The target is a DUF1971 domain-containing protein from Sphingomonadales.

Target sequence: MTEPYKSTPEFDQDSLPDALRKAHSTKEGVWGLLVVGKGAVRLVFHEPRREVSVRPGQPAVIPPQAVHHVETDGPMLMHVEFHTHDPSSAAG

Starting nanobody binder, numbered sequentially along the chain: EVKLVESGGGLVQPGGSLRLSCAASGSISNFFSAGWYRQTPGKQRDLVADILISGSTDYGDSVKGRFTISRDNTKNTVYLQMNSLKPEDTAVYYCYGLDYEYGQYWGQGTQVTVSS

Predicted complex (target, then binder):
């Protein structure tokens, strides 16, 4: 079981920082895990362009240095967990 | 813990100028985004301007061309030059920083009042 080294507070559609709605990336070696507790968010990667609808129980991985932004479409709750390894790696 | 302290607010006539400063107690290079928001009573805080560590800037539509944001990493300070001030610019202005783990830092706010 992988534990994040840091988790953000929970954000809603009003408290989500504006900078996260604009193109940004994590630092080298830093993986993000976008976790939705209520509603849905759209995670948009820029290169190559692809969109991921993130819903409760379906967290999305943000690889190191991947340029992305978050879009919201109505009420939601989300947070981000930070890892030094790919959090999607399952332990057997 | 990083603290943000605003200064430079006050009362100014329409058409006037003010320069806000935001001093950080730590290194502002730890913020990938720093900037200014403003709030009037009963409303949400609105983006005025931000500046990314890359130097890229963004402005609220109502202040474009009148306000200029800058940062001085050696002084750990973010500046907002406000020109051609209008009564609608009256608000409490908050300094804001966002670190790489999305930690948010807010100043206490400084009042700007534009009135004859």
């Amino acid at each position: 079981m992988t534990e994040p080294y840091k988790s953000t507070p929970e954000f809603d559609q009003d408290s989500l920082p504006d900078a996260l709605r604009k193109a940004h990336s994590t630092k080298e070696g830093v993986w993000g895990l976008l976790v939705v507790g209520k509603g849905a968010v759209r995670l948009v990667f820029h290169e190559p362009r692809r969109e991921v609808s993130v819903r409760p129980g379906q967290p999305a991985v943000i690889p190191p240095q991947a340029v992305h932004h978050v879009e919201t479409d109505g009420p939601m709750l989300m947070h981000v967990e930070f890892h030094t390894h790919d959090p999607s790696s399952a332990a057997g | 813990e990083v603290k943000l302290v605003e200064s430079g607010g006050g009362l100014v006539q329409p058409g006037g100028s003010l320069r806000l400063s935001c001093a950080a107690s730590g290194s502002i290079s730890n913020f990938f985004s720093a900037g200014w928001y403003r709030q009037t009573p009963g409303k949400q805080r609105d983006l005025v301007a931000d500046i990314l560590i890359s130097g890229s800037t963004d402005y609220g539509d109502s202040v474009k061309g009148r306000f200029t944001i800058s940062r001085d990493n050696t002084k750990n300070t973010v500046y907002l030059q406000m020109n051609s001030l209008k009564p609608e610019d009256t608000a409490v202005y908050y300094c804001y920083g966002l670190d790489y783990e999305y930690g948010q830092y807010w100043g206490q706010g400084t009042q700007v009042t534009v009135s004859s």

All structures and binding effects here are computed, and none is measured.

Does L98G raise, lower or preserve predicted binding? It lowers it sharply. The binder's Leu98, in the CDR3 loop, rests against the target's Pro17, and with glycine no reliable complex emerges. Losing the side chain probably removes a nonpolar support and loosens the loop. The starting design remains the incumbent.

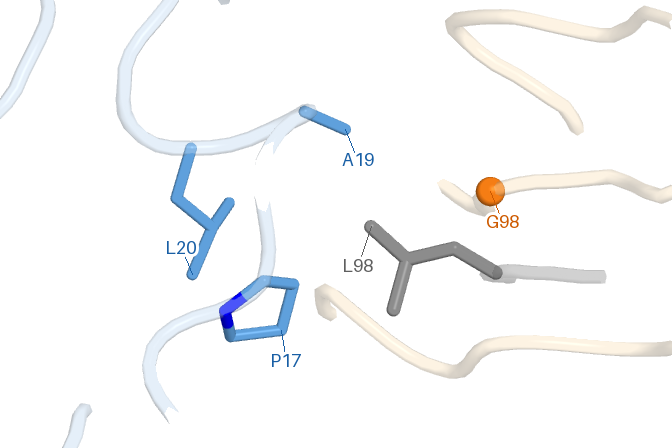
L98G near the target's Pro17, Ala19 and Leu20, with the old side chain gray, the new one orange and target residues blue. In every panel, a dashed line is a polar contact in that particular model; only those that persist from model to model count as bonds in the text.

Is L52M bad news for predicted binding? No, it improves, and this mutant becomes the incumbent. In CDR2, Leu52 has no lasting contact, whereas Met52 reaches the target's Ala19, plausibly because it is longer and more flexible. Elsewhere, the binder's Tyr100 gains the target's Thr26, while its Gln104 leaves Pro17.

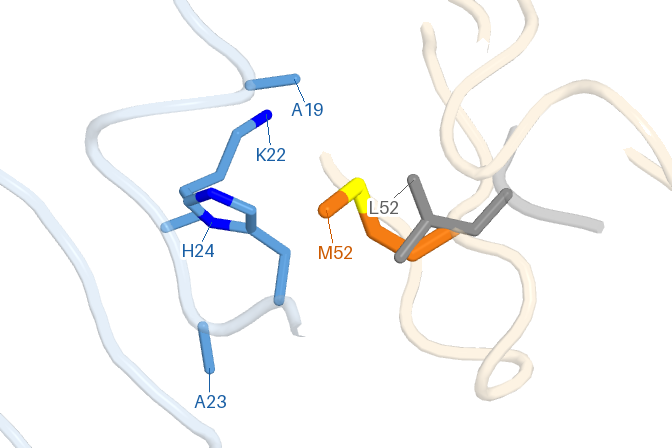
L52M near the target's Ala19, Lys22, Ala23 and His24.

Can a mutant with M52I, Y100V and E101N out-bind the incumbent in the model? No, it falls far short, with no dependable binding position. The replacements disturb Met52's contact with the target's Ala19 and two CDR3 residues. Tyr100 lies against the target's Thr26 and Lys27, and Glu101 hydrogen-bonds to Tyr5, pairs with Lys6 and touches Phe82. Shorter side chains and a lost charge could all contribute.

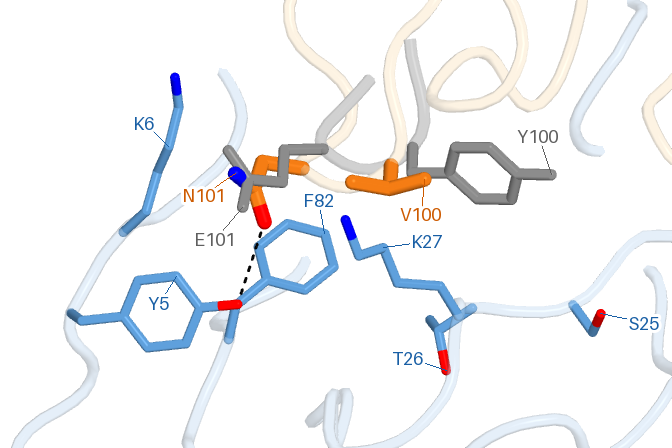
E101N and Y100V near the target's Tyr5, Lys6, Thr26, Lys27 and Phe82.

Do N30Y, D58E and Y102P together hurt or help predicted binding? They hurt badly, leaving the complex uncertain. In the incumbent, Asn30 grazes the target's Lys27 and Asp58 forms a salt bridge with Lys22. Tyr102 nestles among the target's Thr8, Phe11, Leu20, His24, Val80 and Phe82, hydrogen-bonding to His24. Proline can supply neither that broad ring nor its hydroxyl, making it the likeliest culprit, though it is not tested alone.

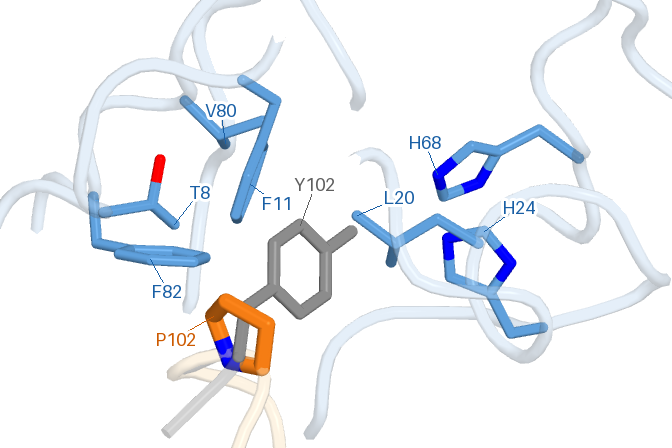
Y102P near the target's Thr8, Phe11, Leu20, His24, Val80 and Phe82.

Do Y100W, E101F and Y102H raise, lower or preserve expected binding? They lower it greatly, and the model cannot place the binder with confidence. Tryptophan adds bulk beside the target's Lys27, phenylalanine cannot pair with Lys6, and histidine offers a smaller, more polar ring to Leu20, Val80 and Phe82. Any of these might be responsible.

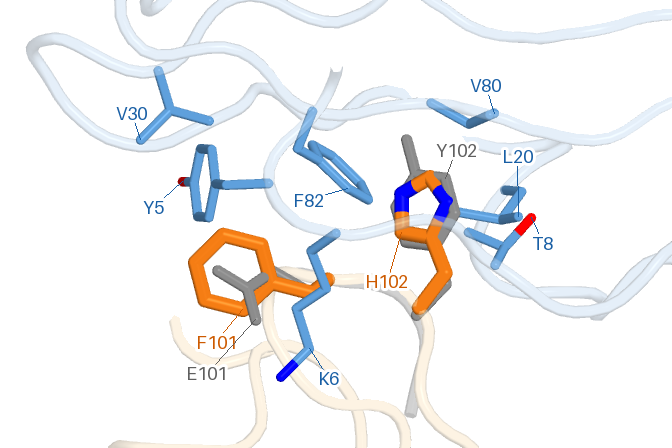
Y102H and E101F near the target's Tyr5, Lys6, Leu20, Val80 and Phe82.

Is F32W bad news for modelled binding? Yes, it suffers severely. Phe32, in CDR1, sits against the target's Ala19, Leu20 and His24, but the tryptophan mutant finds no convincing fit. The larger double ring may be too much for that space.

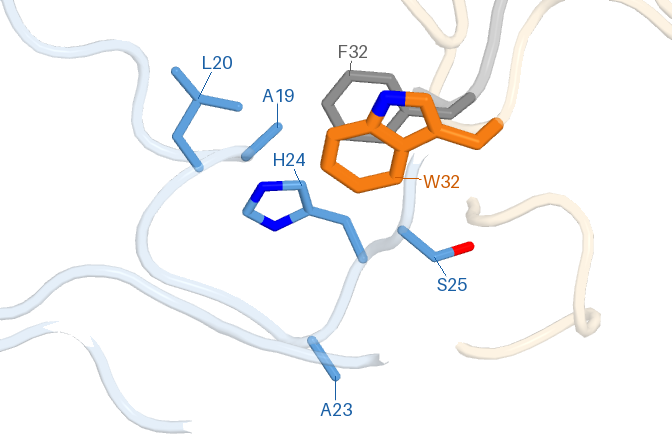
F32W near the target's Ala19, Leu20 and His24.

Can the M52T mutant beat the incumbent's predicted binding? No, it falls short. Thr52 loses the target's Ala19, and although the binder's Gln104 returns to Pro17, that evidently does not compensate. Like the original leucine, threonine seems to lack methionine's reach.

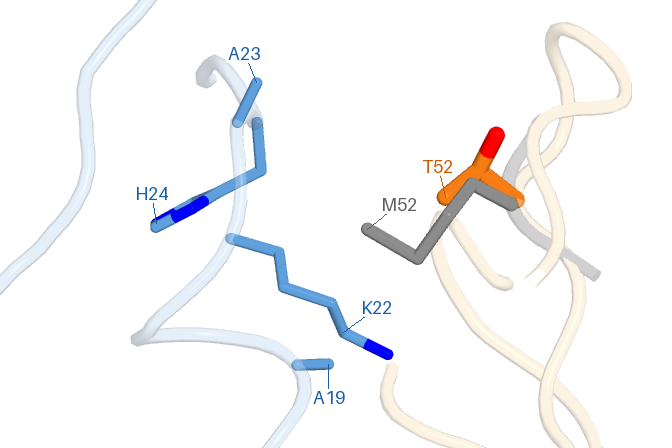
M52T near the target's Ala19, Lys22, Ala23 and His24.

Does L98F hurt or help computed binding? It hurts greatly. Leucine's contact with the target's Pro17 gives way to an unresolved interface. Since glycine also fares badly here, the site appears to need a medium-sized nonpolar side chain.

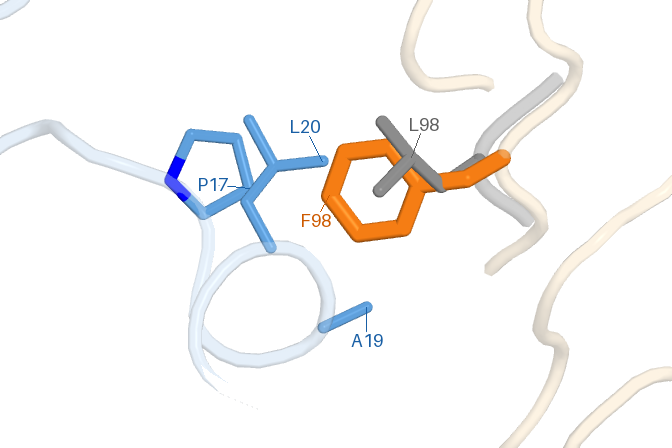
L98F, laid onto the earlier design's pose, near the target's Pro17, Ala19 and Leu20.

Does Y100K raise, lower or preserve predicted binding? It lowers it steeply. Lys100 still touches the target's Lys27 but loses Thr26, while the binder's Tyr102 gains a hydrogen bond to His68. Trading a flat ring for a positive charge beside another lysine probably outweighs that gain.

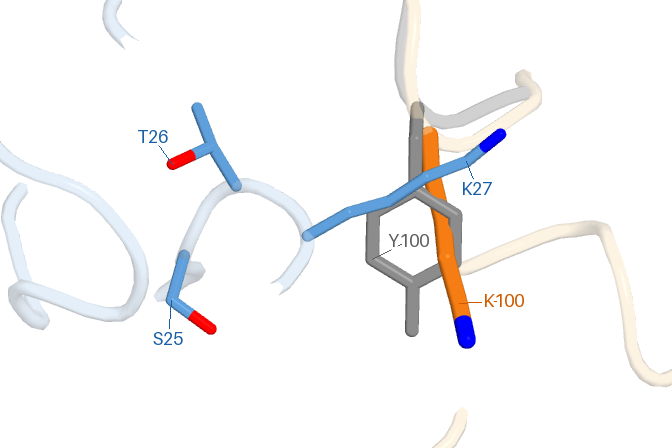
Y100K near the target's Ser25, Thr26 and Lys27.

Are D50Q, Y96I and E101Y bad news for expected binding? Yes, it suffers. Gln50 only brushes the target's Lys22, where Asp50 makes a salt bridge, and Ile96 loses tyrosine's faint contact with Pro17. Tyr101 keeps the target's Tyr5, Lys6 and Phe82 but cannot pair with Lys6's charge. Elsewhere, the binder's Gln104 regains Pro17 and its Tyr100 loses Thr26. The two missing salt bridges are a plausible cause, though neither loss is isolated.

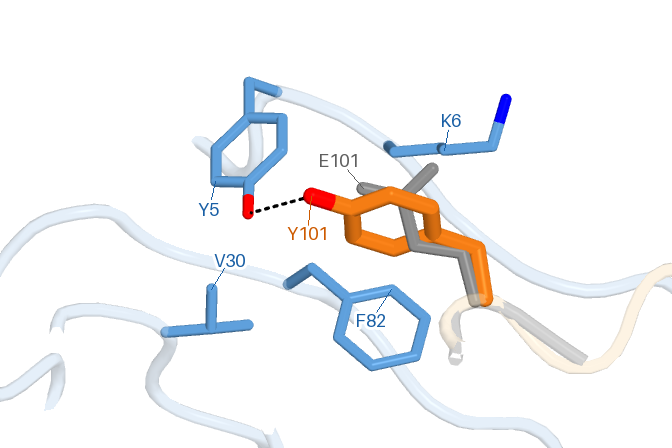
E101Y near the target's Tyr5, Lys6 and Phe82.

Can the D58R mutant out-bind the incumbent in the prediction? No, it falls far behind. In CDR2, Asp58 forms a salt bridge with the target's Lys22. Arg58 still touches that lysine but brings a like charge close to it, presumably turning attraction into repulsion.

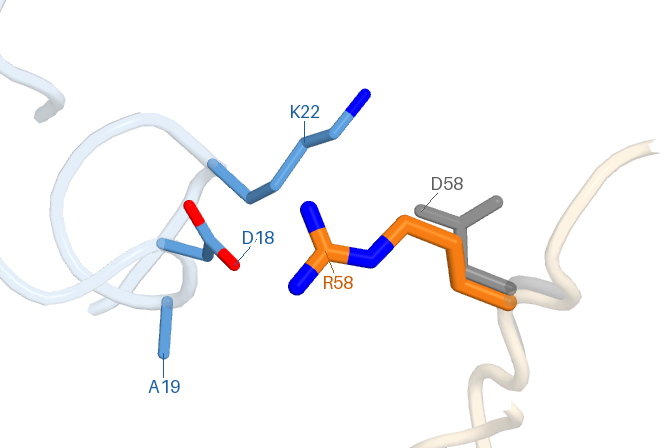
D58R near the target's Asp18, Ala19 and Lys22.

Do F32I, L98I and G103E hurt or help predicted binding? They help, and all three pass into the new incumbent. Ile32 keeps the target's Ala19 and His24 but gives up Leu20, and Ile98 preserves the Pro17 contact. Where CDR3's Gly103 has no steady partner, Glu103 makes a salt bridge with the target's Lys6. The binder's Tyr100 also gains Ser25. The new charge pair is an appealing explanation, but the credit belongs to the set.

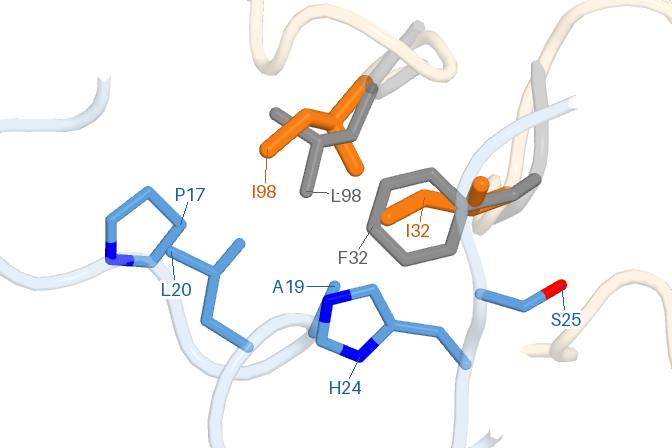
F32I and L98I near the target's Pro17, Ala19, Leu20 and His24.

Does S33A raise, lower or preserve modelled binding? It raises it, and the replacement joins the incumbent. Serine and alanine at this CDR1 position both just skim the target's Ala19, and the binder's Ile32 actually loses its contact with that residue. The contacts do not explain the improvement.

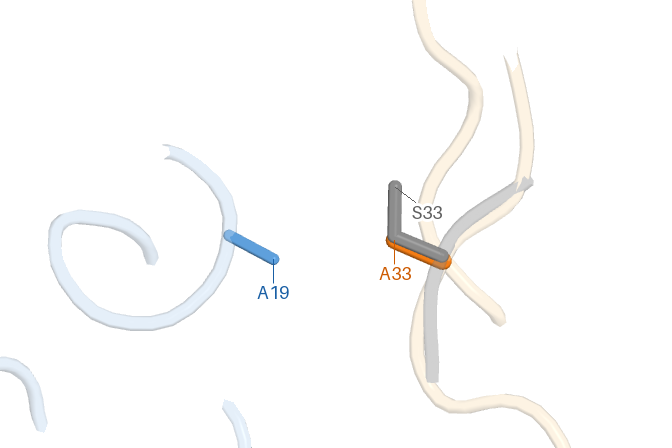
S33A near the target's Ala19.

Are I32S, D58W and Y100G bad news for predicted binding? Yes, very bad, and no trustworthy complex results. Serine shrinks the side chain against the target's His24, tryptophan removes a charge paired with Lys22, and glycine strips away the ring lying along Ser25, Thr26 and Lys27. Their shares of the damage cannot be separated.

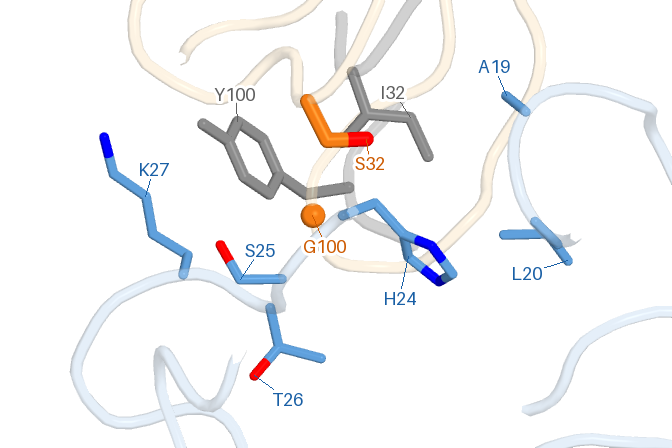
Y100G and I32S near the target's His24, Ser25, Thr26 and Lys27.

Can the Y100E mutant surpass the incumbent's computed binding? No, it falls short. Glu100 retains the target's Thr26 and Lys27 and hydrogen-bonds to Lys27's backbone. However, it loses Ser25, and the binder's Asn30 loses its own hydrogen bond to Lys27. With both lysine and glutamate trailing tyrosine, broad coverage of this target loop seems more valuable than either charge.

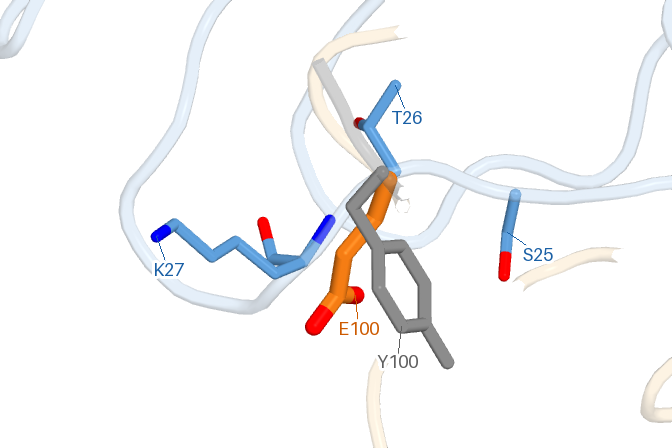
Y100E near the target's Ser25, Thr26 and Lys27.

Do D58E, Y100H and E101D hurt or help expected binding? They hurt. Glu58 keeps the salt bridge to the target's Lys22, but His100 touches only Lys27, giving up Ser25 and Thr26. Asp101 retains the hydrogen bond to the target's Tyr5 while losing Phe82 and the Lys6 salt bridge. The shorter side chains at 100 and 101 are the likely weak points, so even a replacement that conserves charge may sacrifice useful reach.

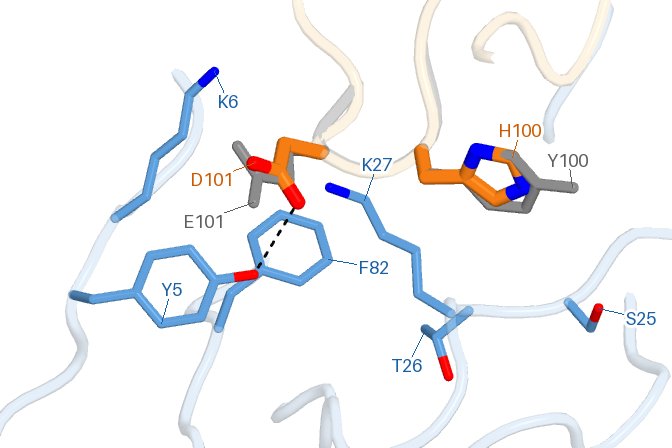
E101D and Y100H near the target's Tyr5, Lys6, Ser25, Thr26, Lys27 and Phe82.

The best design overall carries F32I, S33A, L52M, L98I and G103E. It has a confidently modelled interface and is predicted to bind far better than the starting nanobody.

Final sequence: EVKLVESGGGLVQPGGSLRLSCAASGSISNFIAAGWYRQTPGKQRDLVADIMISGSTDYGDSVKGRFTISRDNTKNTVYLQMNSLKPEDTAVYYCYGIDYEYEQYWGQGTQVTVSS

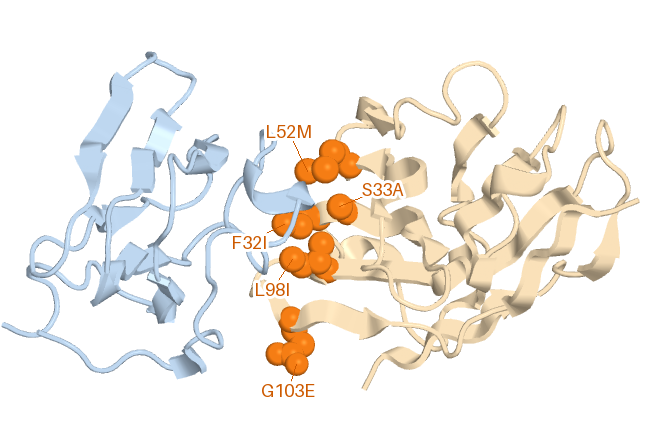
The whole final complex, with the target pale blue, the binder pale orange and the side chains that differ from the start as orange spheres.

For this target, the predictions favor acidic side chains facing two of its lysines: the binder's Asp50 and Asp58 at Lys22, and its Glu101 and Glu103 at Lys6. They also favor keeping two CDR3 tyrosines. Tyr100 covers the target's Ser25 through Lys27, while Tyr102 sits among Thr8, Leu20, Val80 and Phe82 and hydrogen-bonds to His24 and His68, although Tyr102 is only ever replaced alongside other residues.

Around these, the preferred side chains are nonpolar and carefully sized: methionine at binder position 52 reaching the target's Ala19 and Lys22, leucine or isoleucine at 98 against Pro17, isoleucine or phenylalanine at 32 against His24, and alanine at 33. The binder's Asn30 and framework Tyr37 add hydrogen bonds to the target's Lys27 and Asp18. The predictions argue against positive charge at binder positions 58 and 100, added bulk at 32 and 98, and shorter side chains that give up contact at 52, 98 and 100.